Interface edits to a nanobody against a DUF4259 domain-containing protein

Target sequence (DUF4259 domain-containing protein): MARVRTGPFENDDALDFLDQLEEAEPAERPVRVLRALRRVVGTEEYIDAPVMAEAVAAAAVVAASEDPEAVVGERYLPPWLDSDPLDVDEELEELASQALHRALRPDQNEWWELWEEAAATDDVTEVVSRYLEVFGD

Starting nanobody sequence: QVQLQESGGGLVQAGGSLRLSCAASGTFSINYMAGWYRQAPGKEREFVATIRSNGKTEYADSVKGRFTISRDNAKNTVYLQMNSLKPEDTAVYYCAVDLGGVISFLYWGQGTQVTVSS

Predicted starting complex, target first:
Amino acid sequence: MARVRTGPFENDDALDFLDQLEEAEPAERPVRVLRALRRVVGTEEYIDAPVMAEAVAAAAVVAASEDPEAVVGERYLPPWLDSDPLDVDEELEELASQALHRALRPDQNEWWELWEEAAATDDVTEVVSRYLEVFGD
Amino acid sequence: QVQLQESGGGLVQAGGSLRLSCAASGTFSINYMAGWYRQAPGKEREFVATIRSNGKTEYADSVKGRFTISRDNAKNTVYLQMNSLKPEDTAVYYCAVDLGGVISFLYWGQGTQVTVSS
């Protein structure tokens, strides 16, 4: 059974988050991205899959804002990223990196459990690792 | 154990129509994002259509206006209505579904062959 490698935006929860960003005022987008990232960084609580899916999408938006080549070929690339990329500072970059590292940790992580159920953790690790490379990881 | 089963393919003359079905079974649900991809011999698998849980659809430019993706949640089945078929549409067609609405992927079925003769 062959699988097509999918990006961080090819799911309902990520696309709902991106729709909310597109509909928001451009100045509000960095606040929404930060909020999504902070929900998974620094917590020891169990992380629900929708919360992590939003965080992964938020981190991908940060990576794409910093390096547009990181999203070349991604389906559902938000069209506003071309004209209105986020202004990425060191704090936002560090939070995005930390969120992606948290996404790859299996403990208390429903999102990771779903990838395990799908027997596709190698696939998702490869995708996340490419975004981490943007952040120098 | 078959969890996604495509059907409805076949041989059809150019200009004809086919309706593909993808029945999900086991623990899979098509209540979330679902889609169709295709692969012609010697080519990479390419996107054809998707439908989101909210009903929003997307299509490859090459099929817009000719193909329609739809879903029957009660039957756990995704459909692809293909009209005005062209020889270029010849491929094996695969369906894919999300797991839990949060993981884009995933498992492709075994595929169904569509052959359009000129």
């Amino acid at each position: 059974m062959a699988r097509v490698r999918t990006g961080p935006f090819e799911n309902d929860d990520a696309l709902d988050f991106l729709d909310q960003l597109e509909e928001a005022e451009p100045a509000e987008r960095p606040v929404r991205v930060l909020r999504a990232l902070r929900r998974v960084v620094g917590t020891e609580e169990y992380i629900d899959a929708p919360v992590m899916a939003e965080a992964v999408a938020a981190a991908a938006v940060v990576a794409a804002s910093e390096d547009p080549e990181a999203v070349v070929g991604e389906r559902y690339l938000p069209p506003w990223l071309d004209s209105d990329p986020l202004d990425v500072d060191e704090e936002l970059e560090e939070l995005a990196s930390q969120a992606l590292h948290r996404a790859l940790r299996p403990d208390q992580n429903e999102w990771w459990e779903l990838w395990e159920e799908a027997a596709a953790t190698d696939d998702v690790t490869e995708v996340v690792s490419r975004y981490l490379e943007v952040f120098g990881d | 154990q078959v969890q996604l089963q495509e059907s409805g393919g076949g041989l059809v003359q150019a200009g004809g129509s086919l309706r593909l079905s993808c029945a999900a079974s086991g623990t899979f649900s098509i209540n979330y994002m679902a889609g169709w991809y295709r692969q012609a011999p010697g080519k990479e698998r390419e996107f054809v259509a998707t439908i989101r849980s909210n009903g929003k659809t997307e299509y490859a430019d090459s099929v817009k206006g000719r193909f329609t993706i739809s879903r029957d949640n009660a039957k756990n089945t995704v459909y692809l209505q293909m009209n005005s078929l062209k020889p270029e549409d010849t491929a094996v067609y695969y369906c894919a579904v999300d797991l839990g609405g949060v993981i884009s992927f995933l498992y492709w079925g075994q595929g169904t062959q569509v052959t359009v003769s000129s």

The site combined the target's N-terminal segment, an acidic stretch from E10 to D19, helical surfaces around A49 and L114, and a loop bearing R75 and Y76. In the starting binder, CDR1 and CDR2 faced the acidic stretch and the loop, while CDR3 reached the acidic stretch, both helical surfaces and the N-terminus. Residues are numbered sequentially along each chain, without an antibody numbering scheme. All structures and effects on binding were computed predictions, not measurements. Each design was made from, and compared with, the best one so far, termed the baseline.

The first design, S104N, appeared to lower predicted affinity for the target. Binder S104, in CDR3, had hydrogen-bonded to the backbone of target E10 and rested against E10 and N11. With asparagine, the binder could not be placed reliably, so the new contacts were unknown. The larger amide may have fitted poorly so close to the target's main chain.

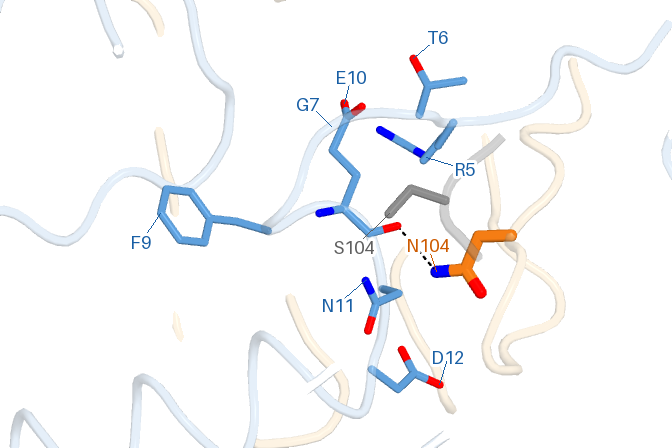
S104N near target E10 and N11, with the old side chain in gray, the new one in orange and target residues in blue. Each close-up shows one of several predicted models, with close polar atoms joined by dashes; the text follows the consensus of the predictions, so the two can differ.

Modelling N54S with L99M suggested poorer binding. Both binder positions had been peripheral: N54 in CDR2 grazed target D16, and L99 in CDR3 grazed target L114 and E117. The edited complex had no dependable structure, and such faint original contacts neither explained the loss nor singled out either edit.

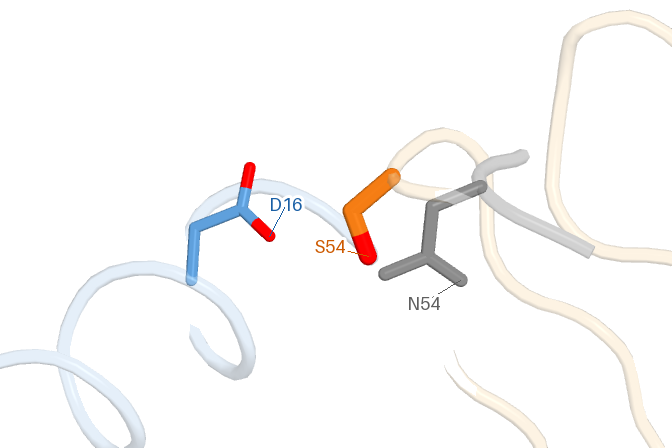
N54S beside target D16.

With V102S in place, the binder was predicted to bind far better, and this design became the baseline. V102 in CDR3 had lain against target D13, A49, P50 and L114. Serine kept the A49 contact, hydrogen-bonded to D13 and bonded through its backbone to target W111. Elsewhere, binder R52 gained a hydrogen bond to the backbone of target L15, while binder M33 left target Y76. A hydroxyl probably suited the D13 carboxylate better than valine's methyl groups, which could cover the charge but offer it no partner.

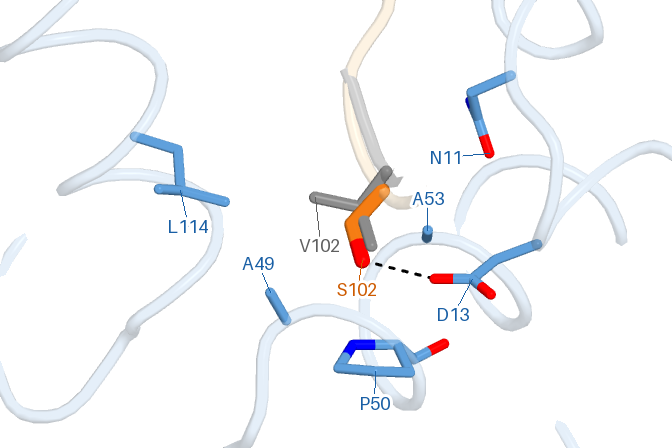
V102S among target D13, A49, P50 and L114.

For S102A combined with S104D, predicted binding suffered greatly. Binder S102 had bonded to target D13, and S104 now paired with the backbone of target R5 and touched E10. No reliable arrangement emerged for the variant. Alanine removed the hydroxyl serving D13, and aspartate introduced a negative charge where E10 had been close; either could have contributed.

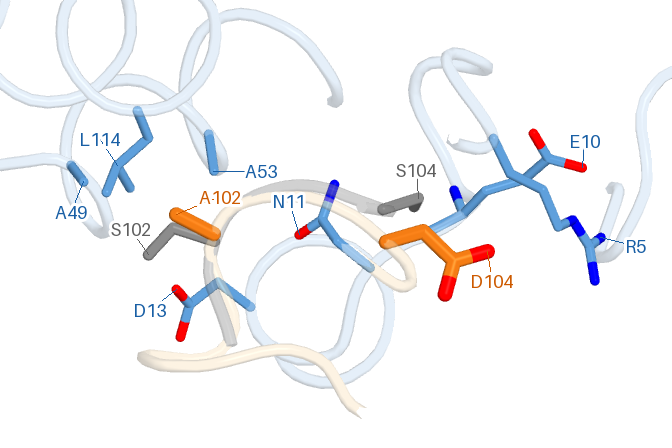
S102A and S104D with target R5, E10, D13 and A49.

E58D seemed to leave predicted affinity higher and was carried forward. In CDR2, E58 had formed a salt bridge with target R75 and leaned on Y76; the shorter aspartate kept only the bridge. Binder M33 regained contact with target Y76, and binder D98 no longer sat near the like charge of target D12. A shorter side chain may have let this edge of the interface settle more comfortably.

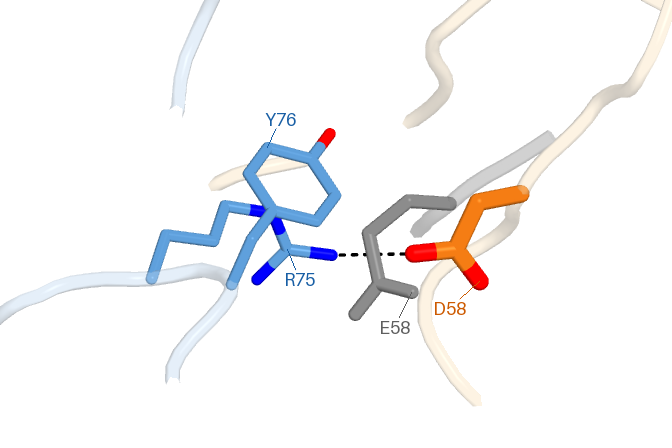
E58D beside target R75 and Y76.

The calculation for S104Y pointed to poorer binding. In the new baseline, binder S104 nestled against target T6 and E10 and made hydrogen bonds with N11 and the backbones of T6 and G7. Tyrosine exchanged that network for packing against target R5, T6 and W115, and binder S102 lost its bond to target W111. The ring's added surface apparently did not repay the lost polar contacts.

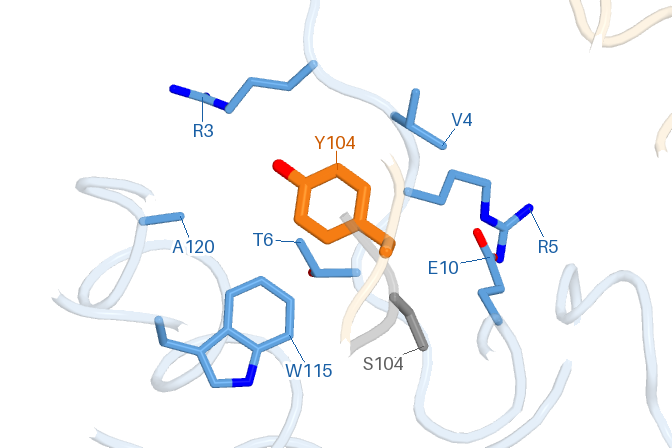
S104Y among target R5, T6, E10 and W115.

Carrying G101K, the binder was expected to bind far worse. G101 in CDR3 had formed main-chain hydrogen bonds with target D12 and D13. Lysine preserved these and added salt bridges to target D13 and D16, so its own contacts did not explain the result. Binder S104, however, lost its packing on target T6 and its bond to N11. Glycine may have allowed a loop shape that lysine strained, despite the complementary charge.

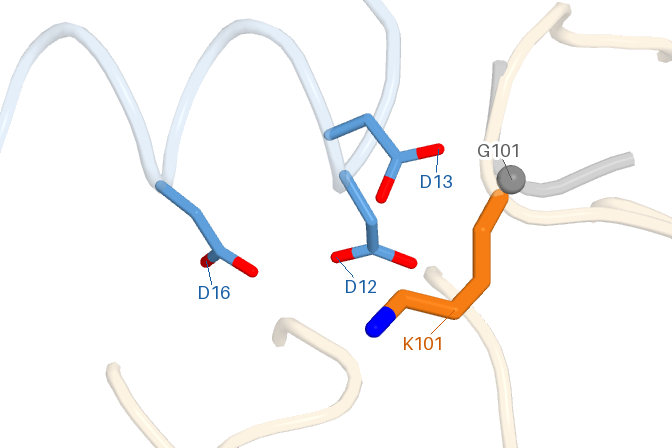
G101K beside target D12, D13 and D16.

In the case of S104M, modelled binding declined. Methionine only brushed target T6, E10 and W115, and retained none of serine's hydrogen bonds to T6, G7 and N11. Binder F105 also lost contact with target A120. A long, nonpolar side chain was probably a poor match for a surface lined with backbone polar groups.

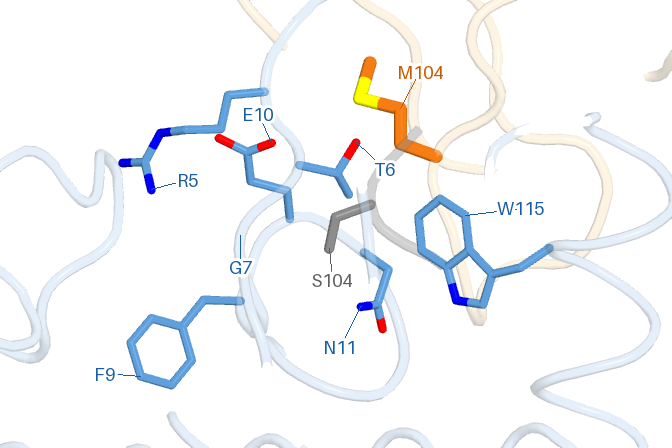
S104M near target T6, G7, E10, N11 and W115.

S104H appeared to leave computed affinity much lower. Histidine lay against target R5 and E10 without reproducing serine's hydrogen bonds, and binder M33 came away from target L15 and Y76 while gaining contact with N11. Polarity alone thus seemed insufficient: an imidazole can form hydrogen bonds, but its nitrogens sit farther from the main chain than serine's oxygen.

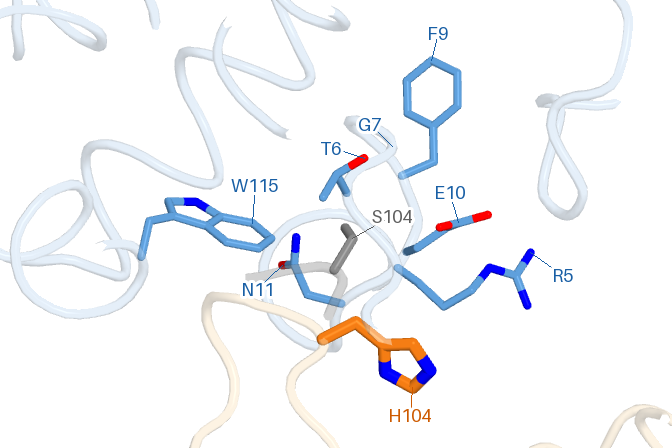
S104H among target R5, T6, E10 and N11.

Evaluating M33I together with F105I suggested much poorer predicted binding. M33 in CDR1 had contacted target E10, L15 and Y76 and bonded through its backbone to D12, whereas isoleucine barely reached this surface. F105 in CDR3 had spanned target R3, W115, A118 and A120, and its replacement kept only A118. Both β-branched substitutions lost packing, perhaps through shorter reach, but their effects could not be separated.

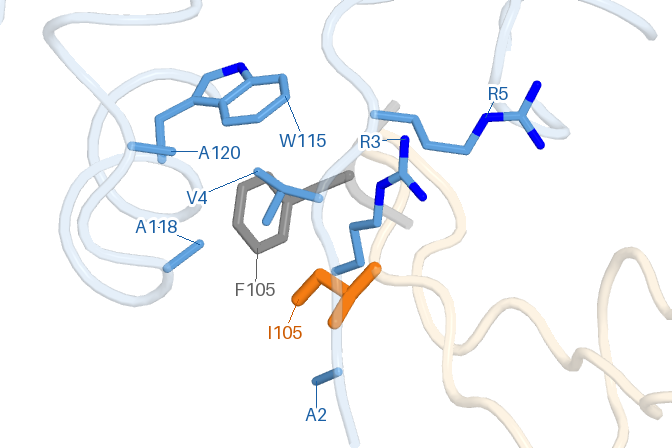
F105I among target R3, W115, A118 and A120.

With S104T, the binder was predicted to hold the target less well. Threonine retained a hydroxyl, but bonded to the backbones of target E10 and N11 instead of those of T6 and G7, and rested on R5 and E10. Binder S53 also lost its packing against target D12. Even an extra methyl group seemed enough to shift the local fit.

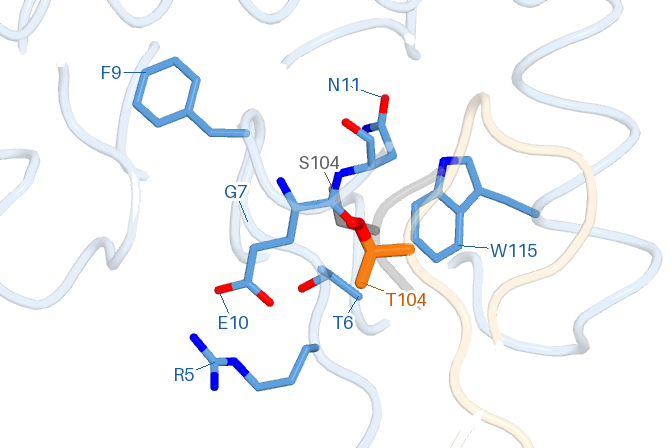
S104T with target R5, T6, G7, E10 and N11.

As for L99F, predicted binding weakened. Binder L99 had touched target A118 in this baseline, whereas phenylalanine lay on L114. Along CDR3, S102 gained a backbone bond to target N11 and I103 reached target W111, but S104 lost its bond to N11 and F105 left target A120. The ring may have displaced the loop, although these mixed changes gave no clear cause.

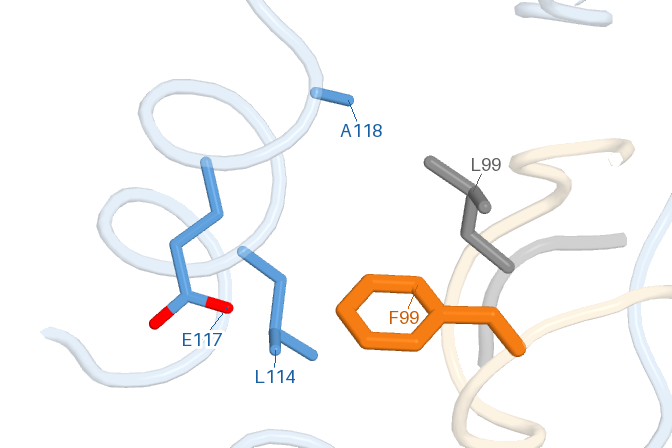
L99F beside target L114, E117 and A118.

I103W seemed to reduce modelled affinity. Binder I103 had sat against the hydrophobic side chains of target L114 and W115. Tryptophan, although larger, contacted only L114, and the neighbouring binder residue S104 lost its packing on target E10. This patch apparently accommodated a compact aliphatic group better than a broad, rigid indole.

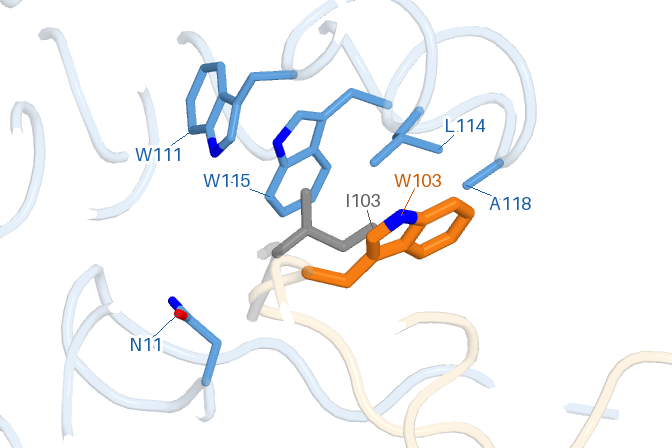
I103W among target W111, L114 and W115.

Modelling G100T with F105E indicated better binding, and both edits entered the baseline. Binder G100 had made no lasting contact, while threonine reached target L114. Glutamate at binder position 105 kept target A118 and traded R3, W115 and A120 for V4. Binder D98 gained a salt bridge to target R5, binder I103 reached target W111, and the backbone bond of binder S102 switched from W111 to target N11. Binder M33 lost its packing on target L15 and Y76. The gain may have reflected this wider resettling of CDR3, and neither edit could be credited alone.

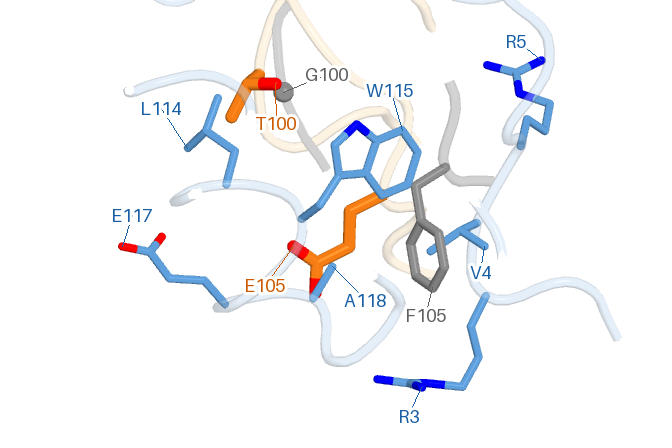
G100T and F105E with target R3, V4, R5, L114 and A118.

With S53R and L106F in place, binding was predicted to be about the same, and the baseline was retained. In CDR2, arginine replaced serine's side-chain hydrogen bond to target D12 with salt bridges to D13 and D16. In CDR3, phenylalanine kept leucine's main-chain pairing with target R3 and extended its packing from R5 to R3 and V4. The added contacts brought no net benefit, although opposing effects of the two edits could not be excluded.

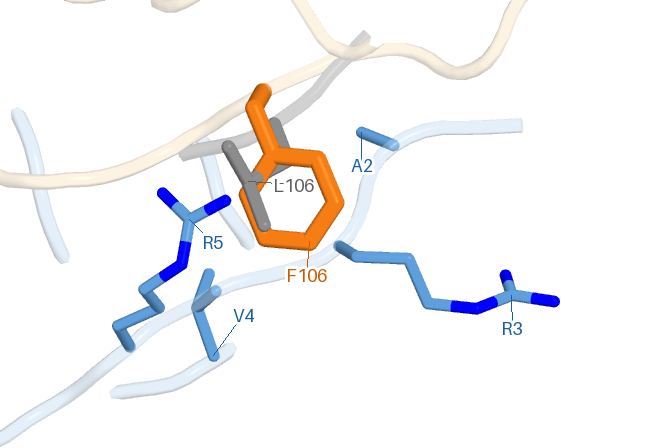
L106F alongside target A2, R3, V4 and R5.

For D58S, computed binding was essentially unaffected, and the edit was not adopted. Serine gave up the salt bridge to target R75 and only skimmed R75 and Y76. The bridge therefore seemed dispensable in this background, consistent with the earlier E58D gain having come from shortening the side chain.

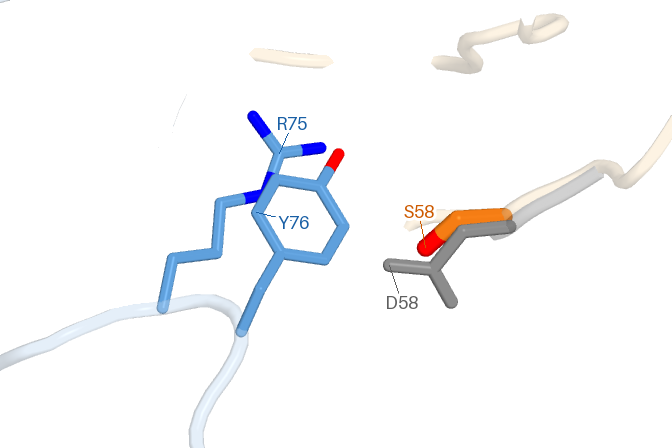
D58S beside target R75 and Y76.

S104L appeared to leave predicted affinity lower. In this baseline, binder S104 engaged target R5 through main-chain pairing, a side-chain hydrogen bond and packing. Leucine kept the pairing and touched R5 and E10, but had no hydroxyl to offer. Binder D98 lost its salt bridge to R5, binder L106 its packing on R5, and binder I103 its contact with target W111. The extra bulk plausibly disturbed the cluster around the arginine.

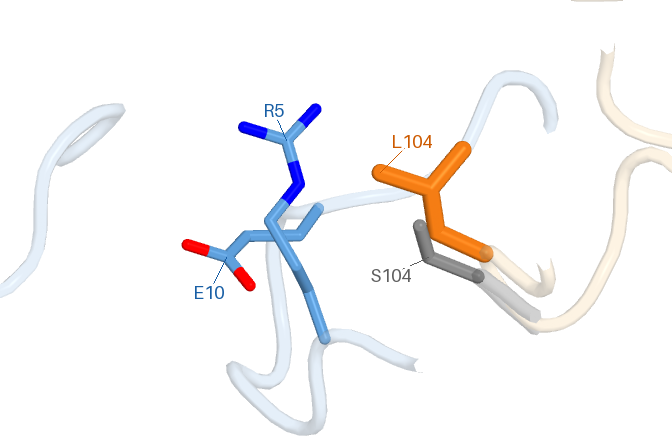
S104L beside target R5 and E10.

The best design overall carried E58D, G100T, V102S and F105E. It was predicted to bind far better than the starting nanobody, and its interface was modelled with confidence.

Final nanobody sequence: QVQLQESGGGLVQAGGSLRLSCAASGTFSINYMAGWYRQAPGKEREFVATIRSNGKTDYADSVKGRFTISRDNAKNTVYLQMNSLKPEDTAVYYCAVDLTGSISELYWGQGTQVTVSS

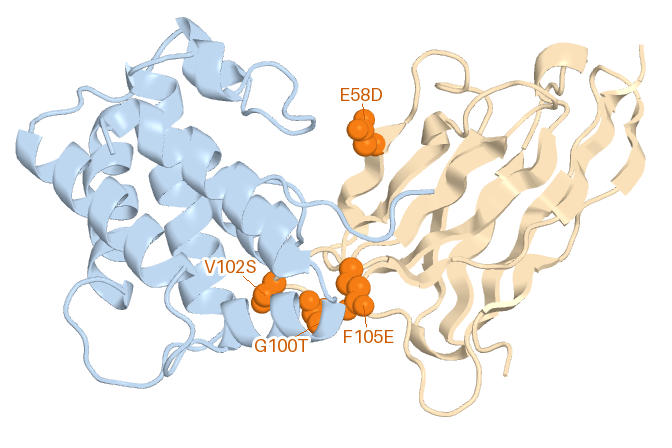
The final complex, with the target in pale blue, the binder in pale orange and the side chains changed by E58D, G100T, V102S and F105E as orange spheres.

Taken together, the predictions favored a CDR3 that approached the target closely through small residues. Binder G101 paired with the backbone of target D12 and D13, and S102, the source of the largest gain, offered D13 a hydroxyl. Binder I103 supplied compact hydrophobic packing against target W111, L114 and W115. Binder S104 joined D98 and framework Y37 around target R5, while L106 paired with the backbone of target R3. T100 and E105 were favored as a pair. Outside CDR3, binder M33 and S53 bonded to target D12, and the basic R52 and K56 met the acidic surface at target D16 and D19. Binder position 58 accepted a short side chain, charged or not.

The predictions disfavored every larger residue tried at binder position 104, lysine at 101, phenylalanine at 99, tryptophan at 103, and isoleucines at 33 and 105 together. Extra salt bridges or aromatic surface did not reliably improve modelled binding, which appeared to depend more on keeping the short-range hydrogen bonds and close fit of CDR3.